# Substitutions in a minibinder designed against SdhE

The target was the FAD assembly factor SdhE from Pseudomonadota.

Target sequence: MTGDAELETRRKRLLYRSVYRGNKENDILLGQFAQAHIEGFGALELDQYERLLNTSDNDIFDWITGKADVPPEADTPVLRQLLAFKVRF

Starting binder sequence: SLKKEIDEAIKELSKNGGESYEKLKNLFSKKWSPDFVDYLFKQAKEQSKNSKEELKKFIKLFYKFFQ

Modelled complex:
């Protein structure tokens, strides 16, 4: 049992959660982001990303679109990457 | 149908870019929230850098998720 295998299992689980939230807008935004970034996430980034995924869809959407400011307690490097992420194809 | 209207507006981007762009935003707003549509279309316009062919590629991909 290696730490790399645990990280990869966690990446796959969080990618699944990003794509299948059940909110069509956030499925696209978070799914695109995770597909682009999650392979580069280590344990710290996965912790930050999992906390983000535990946040409500409305809050995440409002932050991405600029309708609400990010509160200090949610302001992580991973969230900043998400906010800077340009939808790419 | 909404699909046909979107397909036709995408084809018209080469001729009537500004009008077709706004029409596409309105069509996508029938199912997606206007704020989301505005966000995605701003991303597409910024990344396409005035290339109508690149803009069409982004919008076709949005439509893939729209269905």
């Amino acid at each position: 049992m290696t730490g790399d295998a645990e990280l990869e299992t966690r990446r796959k689980r969080l990618l699944y959660r990003s794509v299948y939230r059940g909110n069509k807008e956030n499925d696209i935004l978070l799914g695109q982001f995770a597909q682009a970034h999650i392979e580069g996430f280590g344990a710290l980034e996965l912790d930050q990303y999992e906390r983000l995924l535990n946040t409500s869809d409305n809050d995440i959407f409002d932050w991405i679109t600029g309708k609400a400011d990010v509160p200090p307690e949610a302001d992580t490097p991973v969230l900043r990457q998400l906010l800077a992420f340009k939808v790419r194809f | 149908s909404l699909k046909k209207e979107i397909d036709e507006a995408i084809k018209e981007l080469s001729k009537n870019g500004g009008e077709s762009y706004e029409k596409l935003k309105n069509l996508f707003s029938k199912k997606w929230s206007p704020d989301f549509v505005d966000y995605l279309f701003k991303q597409a316009k910024e990344q396409s850098k005035n290339s109508k062919e690149e803009l069409k590629k982004f919008i076709k991909l949005f439509y893939k998720f729209f269905q």

All structures were predicted, and every binding outcome was computed from them rather than measured.

## Trial 1

With leucine 61 changed to glutamate in helix 4, the binder was predicted to bind about as strongly as before. The starting design had no reliable placement on the target. Glu61 rested against target Phe89, but this brought no clear advantage, and the starting design remained the current lead.

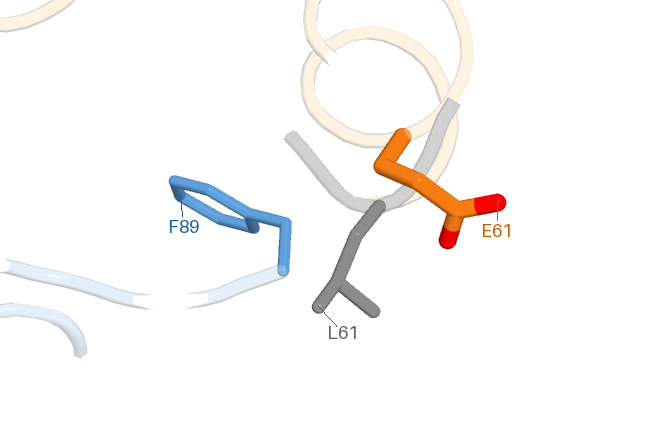
Leucine 61 to glutamate near target Phe89, with the old side chain gray, the new one orange and target residues blue. Here and below, any dashes link polar atoms that lie close in one sampled model; the description keeps to bonds found in a majority of the models.

## Trial 2

Changing serine 33 to glycine, glutamate 46 to lysine, phenylalanine 58 to leucine and phenylalanine 62 to tyrosine reduced predicted binding. Neither design docked convincingly, so contacts could not explain the decline.

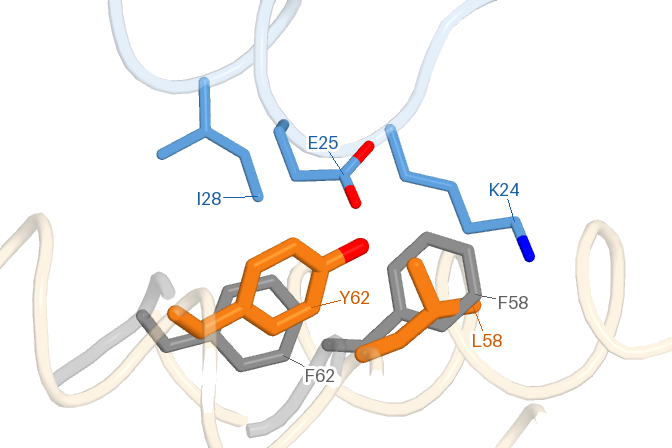
Phenylalanine 62 to tyrosine and phenylalanine 58 to leucine, with target Lys24, Glu25 and Ile28 and the old binder laid onto the new pose.

## Trial 3

After asparagine 26 to glutamate, tryptophan 32 to arginine, lysine 42 to glutamate and lysine 60 to glutamate, the modelled interface was plausibly less stable. The set added or reversed charges across three helices and a loop, and the binding position stayed uncertain.

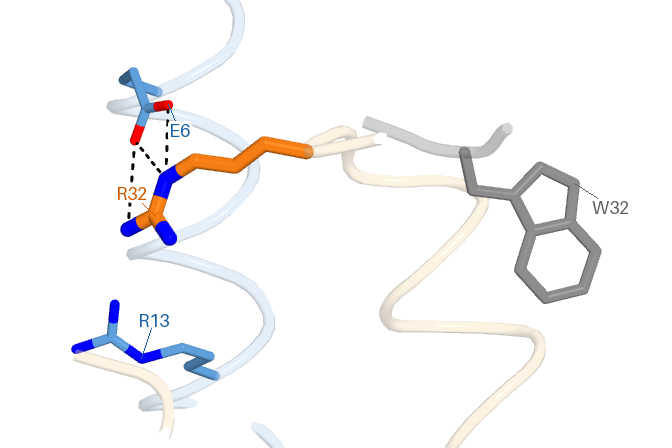
Tryptophan 32 to arginine, with target Glu6 and Arg13 and the old binder laid onto the new pose.

## Trial 4

In silico, the variant combining phenylalanine 36 to tyrosine with leucine 40 to phenylalanine had lower affinity than the current lead. Both substitutions enlarged helix 3 side chains, but no dependable contacts emerged to show which mattered.

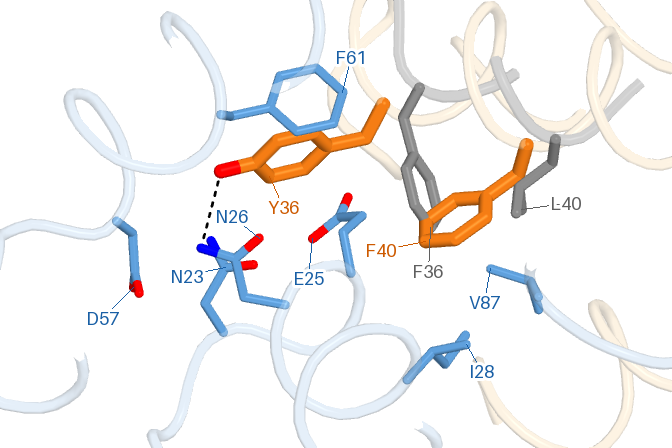
Phenylalanine 36 to tyrosine and leucine 40 to phenylalanine, with target residues including Glu25, Ile28, Phe61 and Val87.

## Trial 5

Given serine 33 to glutamate, tyrosine 39 to phenylalanine, leucine 61 to histidine and phenylalanine 65 to asparagine, the binder was expected to bind less strongly. Two hydrophobic helix 4 residues became polar, though the unresolved binding mode left the cause open.

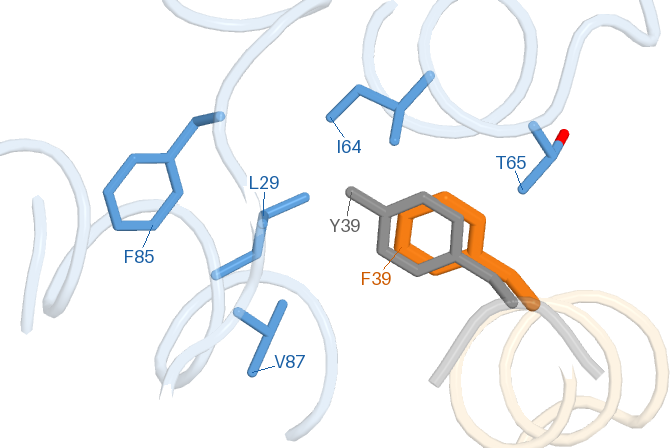
Tyrosine 39 to phenylalanine, with target Leu29, Ile64, Thr65, Phe85 and Val87.

## Trial 6

Together, serine 33 to valine, phenylalanine 36 to leucine, tyrosine 39 to phenylalanine and phenylalanine 65 to valine lowered computed binding. Two aromatic rings gave way to smaller aliphatic groups, again without a trustworthy pose to interpret.

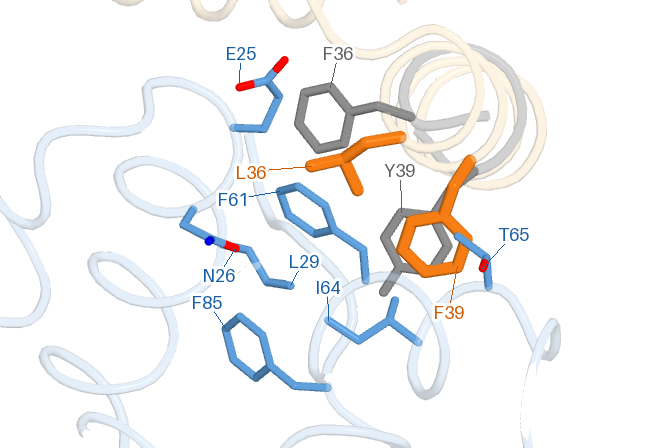
Tyrosine 39 to phenylalanine and phenylalanine 36 to leucine, with target residues including Leu29, Phe61 and Ile64.

## Trial 7

Changing tyrosine 39 to methionine made the predicted interface plausibly less stable. This isolated substitution suggested that a flexible chain was a poor replacement for a ring in helix 3, although neither design offered reliable contacts. The starting design remained the current lead.

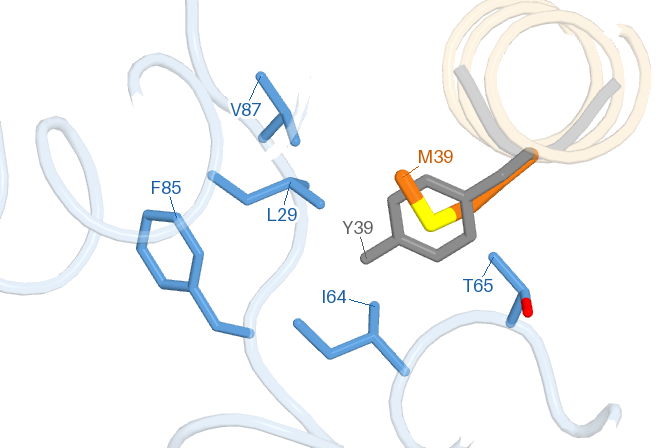
Tyrosine 39 to methionine, with target Leu29, Ile64, Thr65, Phe85 and Val87.

## Trial 8

The tryptophan 32 to phenylalanine variant improved on the current lead in computed affinity. The binder now took a defined position, with Phe32, in the loop between helices 2 and 3, lying against target Lys24. The smaller ring may have fitted better along the lysine's hydrocarbon stem. This variant became the current lead.

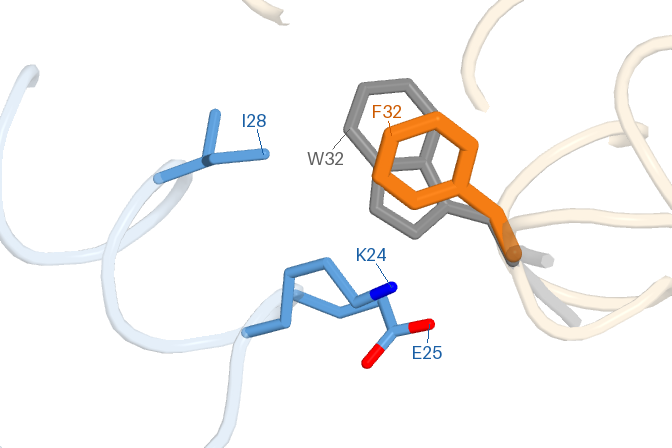
Tryptophan 32 to phenylalanine, with target Lys24, Glu25 and Ile28.

## Trial 9

With tyrosine 39 to alanine, phenylalanine 58 to leucine, phenylalanine 62 to tyrosine and phenylalanine 66 to tyrosine, the binder was predicted to bind far less strongly. Binder Tyr39 had covered target Leu29, Ile64 and Thr65, while binder Phe58 and Phe62 met target Phe89 and binder Phe66 met target Ile28. The variant no longer docked reliably. Losing the ring at 39 was a plausible but unisolated cause, and the set was discarded.

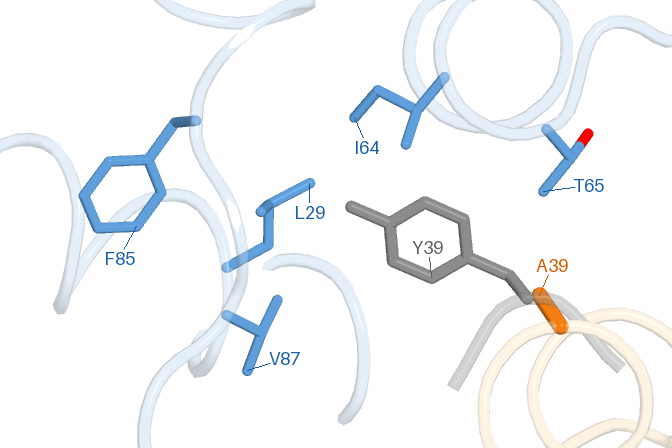
Tyrosine 39 to alanine, with target Leu29, Ile64, Thr65, Phe85 and Val87.

## Trial 10

Pairing tyrosine 39 to phenylalanine with serine 51 to lysine boosted predicted binding. Binder Phe39 kept the tyrosine's contacts and added target Val87, a largely nonpolar setting that may suit a ring without a hydroxyl. Position 51, in helix 4, made no lasting contact in either form.

Binder Gln43 gained a hydrogen bond to the target Val87 backbone. With Ala44, it also took over contact with target Phe89 from binder Leu40, Phe58 and Phe62. Both substitutions entered the current lead. Their effects were not separated, and Phe39 had also appeared in the weaker sets of trials 5 and 6.

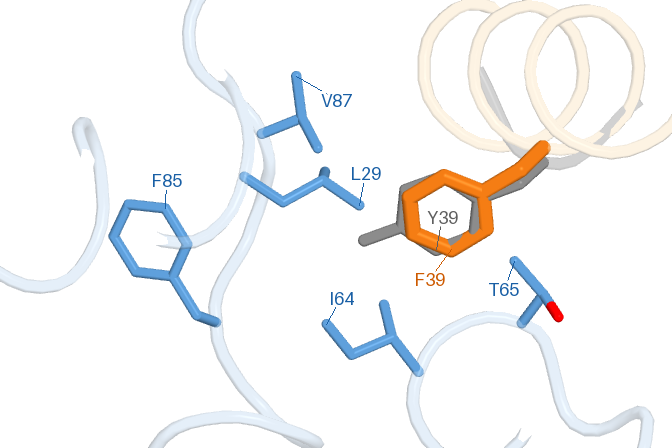
Tyrosine 39 to phenylalanine, with target Leu29, Ile64, Thr65, Phe85 and Val87.

## Trial 11

After lysine 31 to phenylalanine, lysine 52 to phenylalanine, glutamate 54 to tyrosine and leucine 61 to phenylalanine, the modelled interface was plausibly more stable. Binder Leu61 had made no consistent contact, whereas its replacement reached target Ile28 and Phe89, both good hydrophobic partners for a ring.

Binder position 31, in helix 2, kept its backbone hydrogen bond to target Lys24, and positions 52 and 54 stayed off the interface. The contacts pointed to position 61 without proving it responsible. All four substitutions were carried forward.

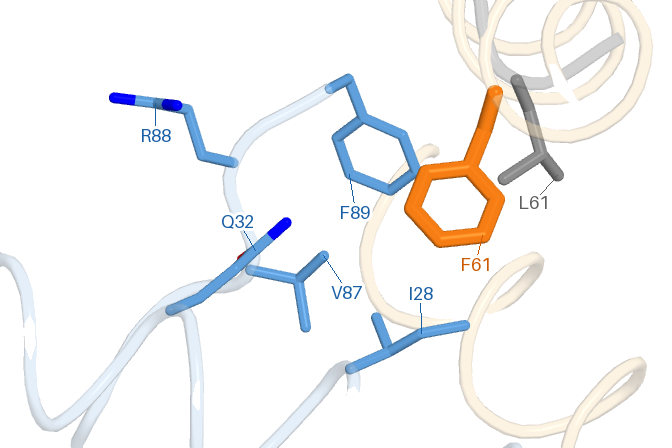
Leucine 61 to phenylalanine, with target Ile28, Gln32, Val87, Arg88 and Phe89.

## Trial 12

In silico, the variant with serine 20 to glycine, phenylalanine 58 to leucine, lysine 60 to arginine and phenylalanine 65 to tyrosine exceeded the current lead in affinity. Binder Tyr65, in helix 4, preserved the contact with target Ile28 and added a hydrogen bond to target Gln32, which its hydroxyl presumably allowed. Binder positions 20 and 58 did not engage the target, and position 60 only grazed target Phe89 before and after.

Binder Leu40 moved from target Val87 to Phe89, and binder Phe36 lost target Ile28. The new hydrogen bond was a possible source of the gain, and the whole set joined the current lead.

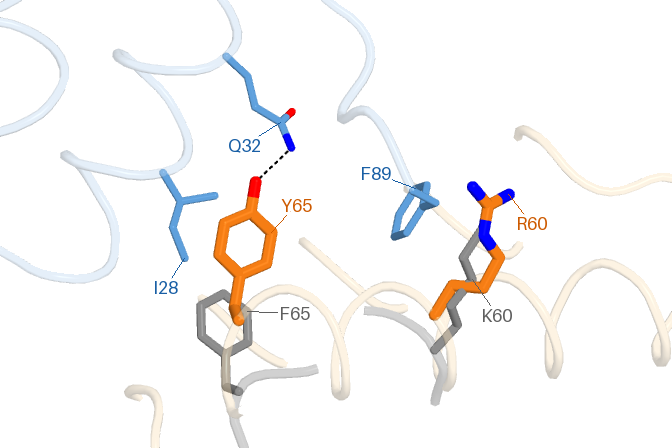
Phenylalanine 65 to tyrosine and lysine 60 to arginine, with target Ile28, Gln32 and Phe89.

## Trial 13

With tyrosine 21 changed to phenylalanine, the binder was expected to bind about as strongly. This helix 2 position lay away from the target in both designs, so the hydroxyl appeared dispensable. The current lead was retained.

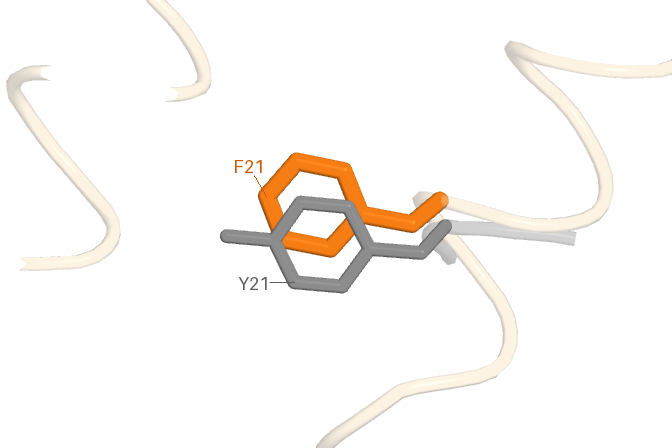
Tyrosine 21 to phenylalanine, with no target residue close enough to draw.

## Trial 14

Combining serine 33 to asparagine, aspartate 35 to tryptophan, alanine 44 to valine and glutamine 47 to aspartate sharply reduced predicted binding. Binder Asn33 kept the loop's backbone hydrogen bond to target Glu25. In helix 3, Trp35 lay against target Glu25, Leu29 and Phe61 but forfeited the aspartate's salt bridge with target Lys67. Binder Val44 and Asp47 both lost target Phe89, and the Gln47 hydrogen bond to the target Val87 backbone disappeared.

The pose shifted, and binder Phe36 traded target Leu29 and Phe61 for Ile28. The new packing apparently could not replace the polar anchors, and the set was dropped.

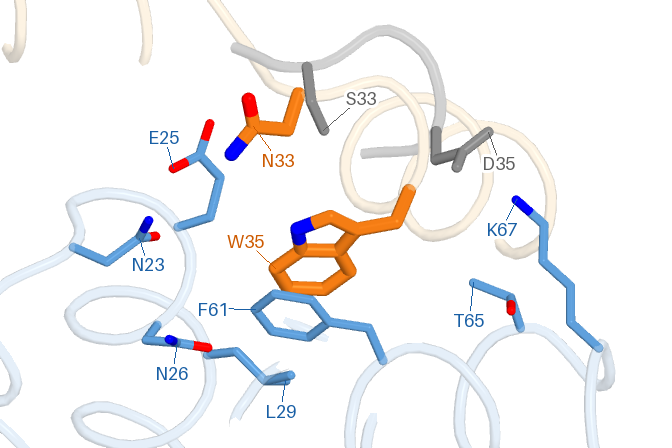
Aspartate 35 to tryptophan and serine 33 to asparagine, with target residues including Glu25, Leu29, Phe61 and Lys67.

## Trial 15

After phenylalanine 62 to tyrosine and phenylalanine 66 to serine, the computed interface was plausibly as stable as before. These helix 4 positions had touched the target in an earlier design but no longer did, which likely explained the tolerance. Binder Phe32 lost contact with target Glu25 at no clear cost. The current lead stood.

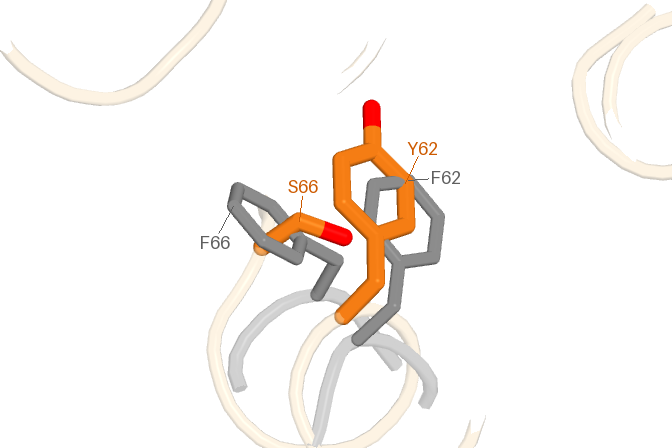
Phenylalanine 62 to tyrosine and phenylalanine 66 to serine, with no target residue close enough to draw.

## Trial 16

For the variant with phenylalanine 31 to glutamine, aspartate 35 to methionine, phenylalanine 36 to leucine and lysine 57 to aspartate, modelled affinity fell far below that of the current lead. Binder Gln31 only brushed target Lys24, losing the backbone hydrogen bond. Binder Met35 still touched target Phe61 and Lys67 but could not form a salt bridge. The smaller Leu36 no longer reached target Leu29, while Asp57 stayed beside target Phe89.

As in trial 14, loss of the charge pair accompanied a large decline, though other changes could have contributed. The set was not kept.

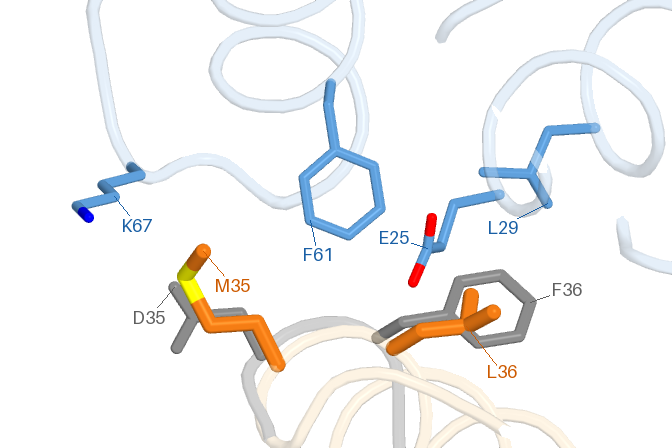
Phenylalanine 36 to leucine and aspartate 35 to methionine, with target Glu25, Leu29, Phe61 and Lys67.

## Trial 17

Given phenylalanine 32 to tryptophan, alanine 44 to leucine, glutamine 47 to valine and lysine 57 to tyrosine, the binder was predicted to bind far less strongly. Binder Phe32 had contacted target Lys24, Glu25 and Ile28. The other three residues had surrounded target Phe89, with Gln47 also bonding to the target Val87 backbone.

The variant had no credible placement and was discarded. It reversed the gain-producing substitution of trial 8, and its bulkier residues may also have crowded target Phe89.

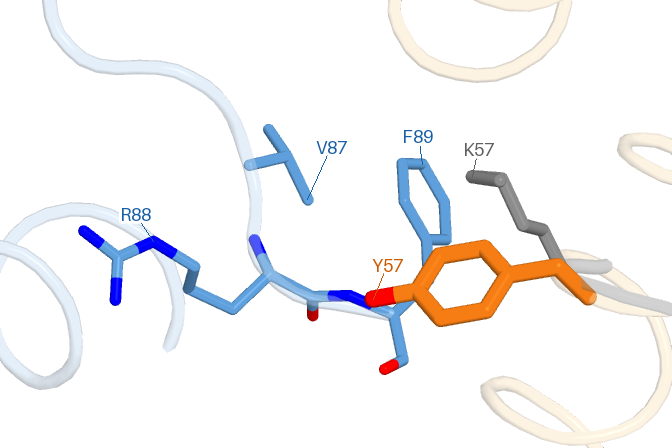
Lysine 57 to tyrosine, with target Val87, Arg88 and Phe89 and the variant laid onto the earlier design's pose.

## Final design and what the target favored

The best design came from trial 12 and carried the substitutions of trials 8, 10, 11 and 12. Its predicted binding was far stronger than that of the starting design, and its interface was modelled with confidence.

Final binder sequence: SLKKEIDEAIKELSKNGGEGYEKLKNLFSKFFSPDFVDFLFKQAKEQSKNKFEYLKKLIRFFYKYFQ

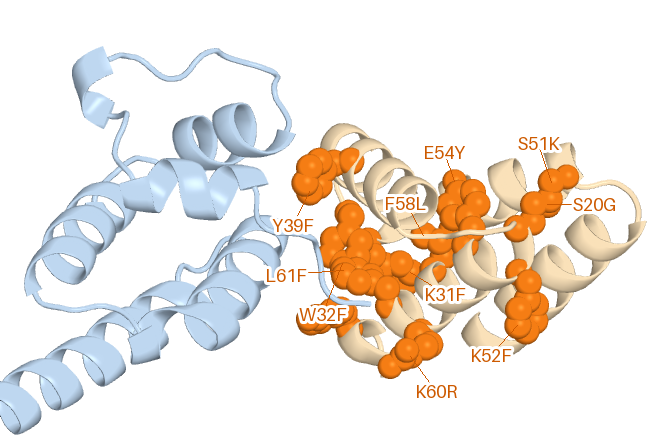
The final complex, with the target pale blue, the binder pale orange and side chains that differ from the start as orange spheres.

The predictions favored an aromatic binding face. Phenylalanine at binder position 32, the only gain traced to a single substitution, covered target Lys24, Glu25 and Ile28. Binder Phe36 met target Glu25, Leu29 and Phe61, and binder Phe39 met target Ile64, Thr65 and Val87. In helix 4, binder Phe61 spanned target Ile28, Val87 and Phe89, and binder Tyr65 combined a ring against target Ile28 with a hydrogen bond to target Gln32.

Polar anchors accompanied this packing: an acidic side chain at binder position 35 for target Lys67, glutamines at 43 and 47 for the target Val87 backbone, and backbone hydrogen bonds from binder positions 31 and 33 to target Lys24 and Glu25. Binder Leu40, the small Ala44 and Lys57 lined target Phe89.

The predictions disfavored tryptophan at binder position 32 and methionine at 39. On weaker evidence from combined substitutions, they also argued against removing the rings at 36 or 39, neutralizing Asp35, enlarging Ala44 or replacing Gln47.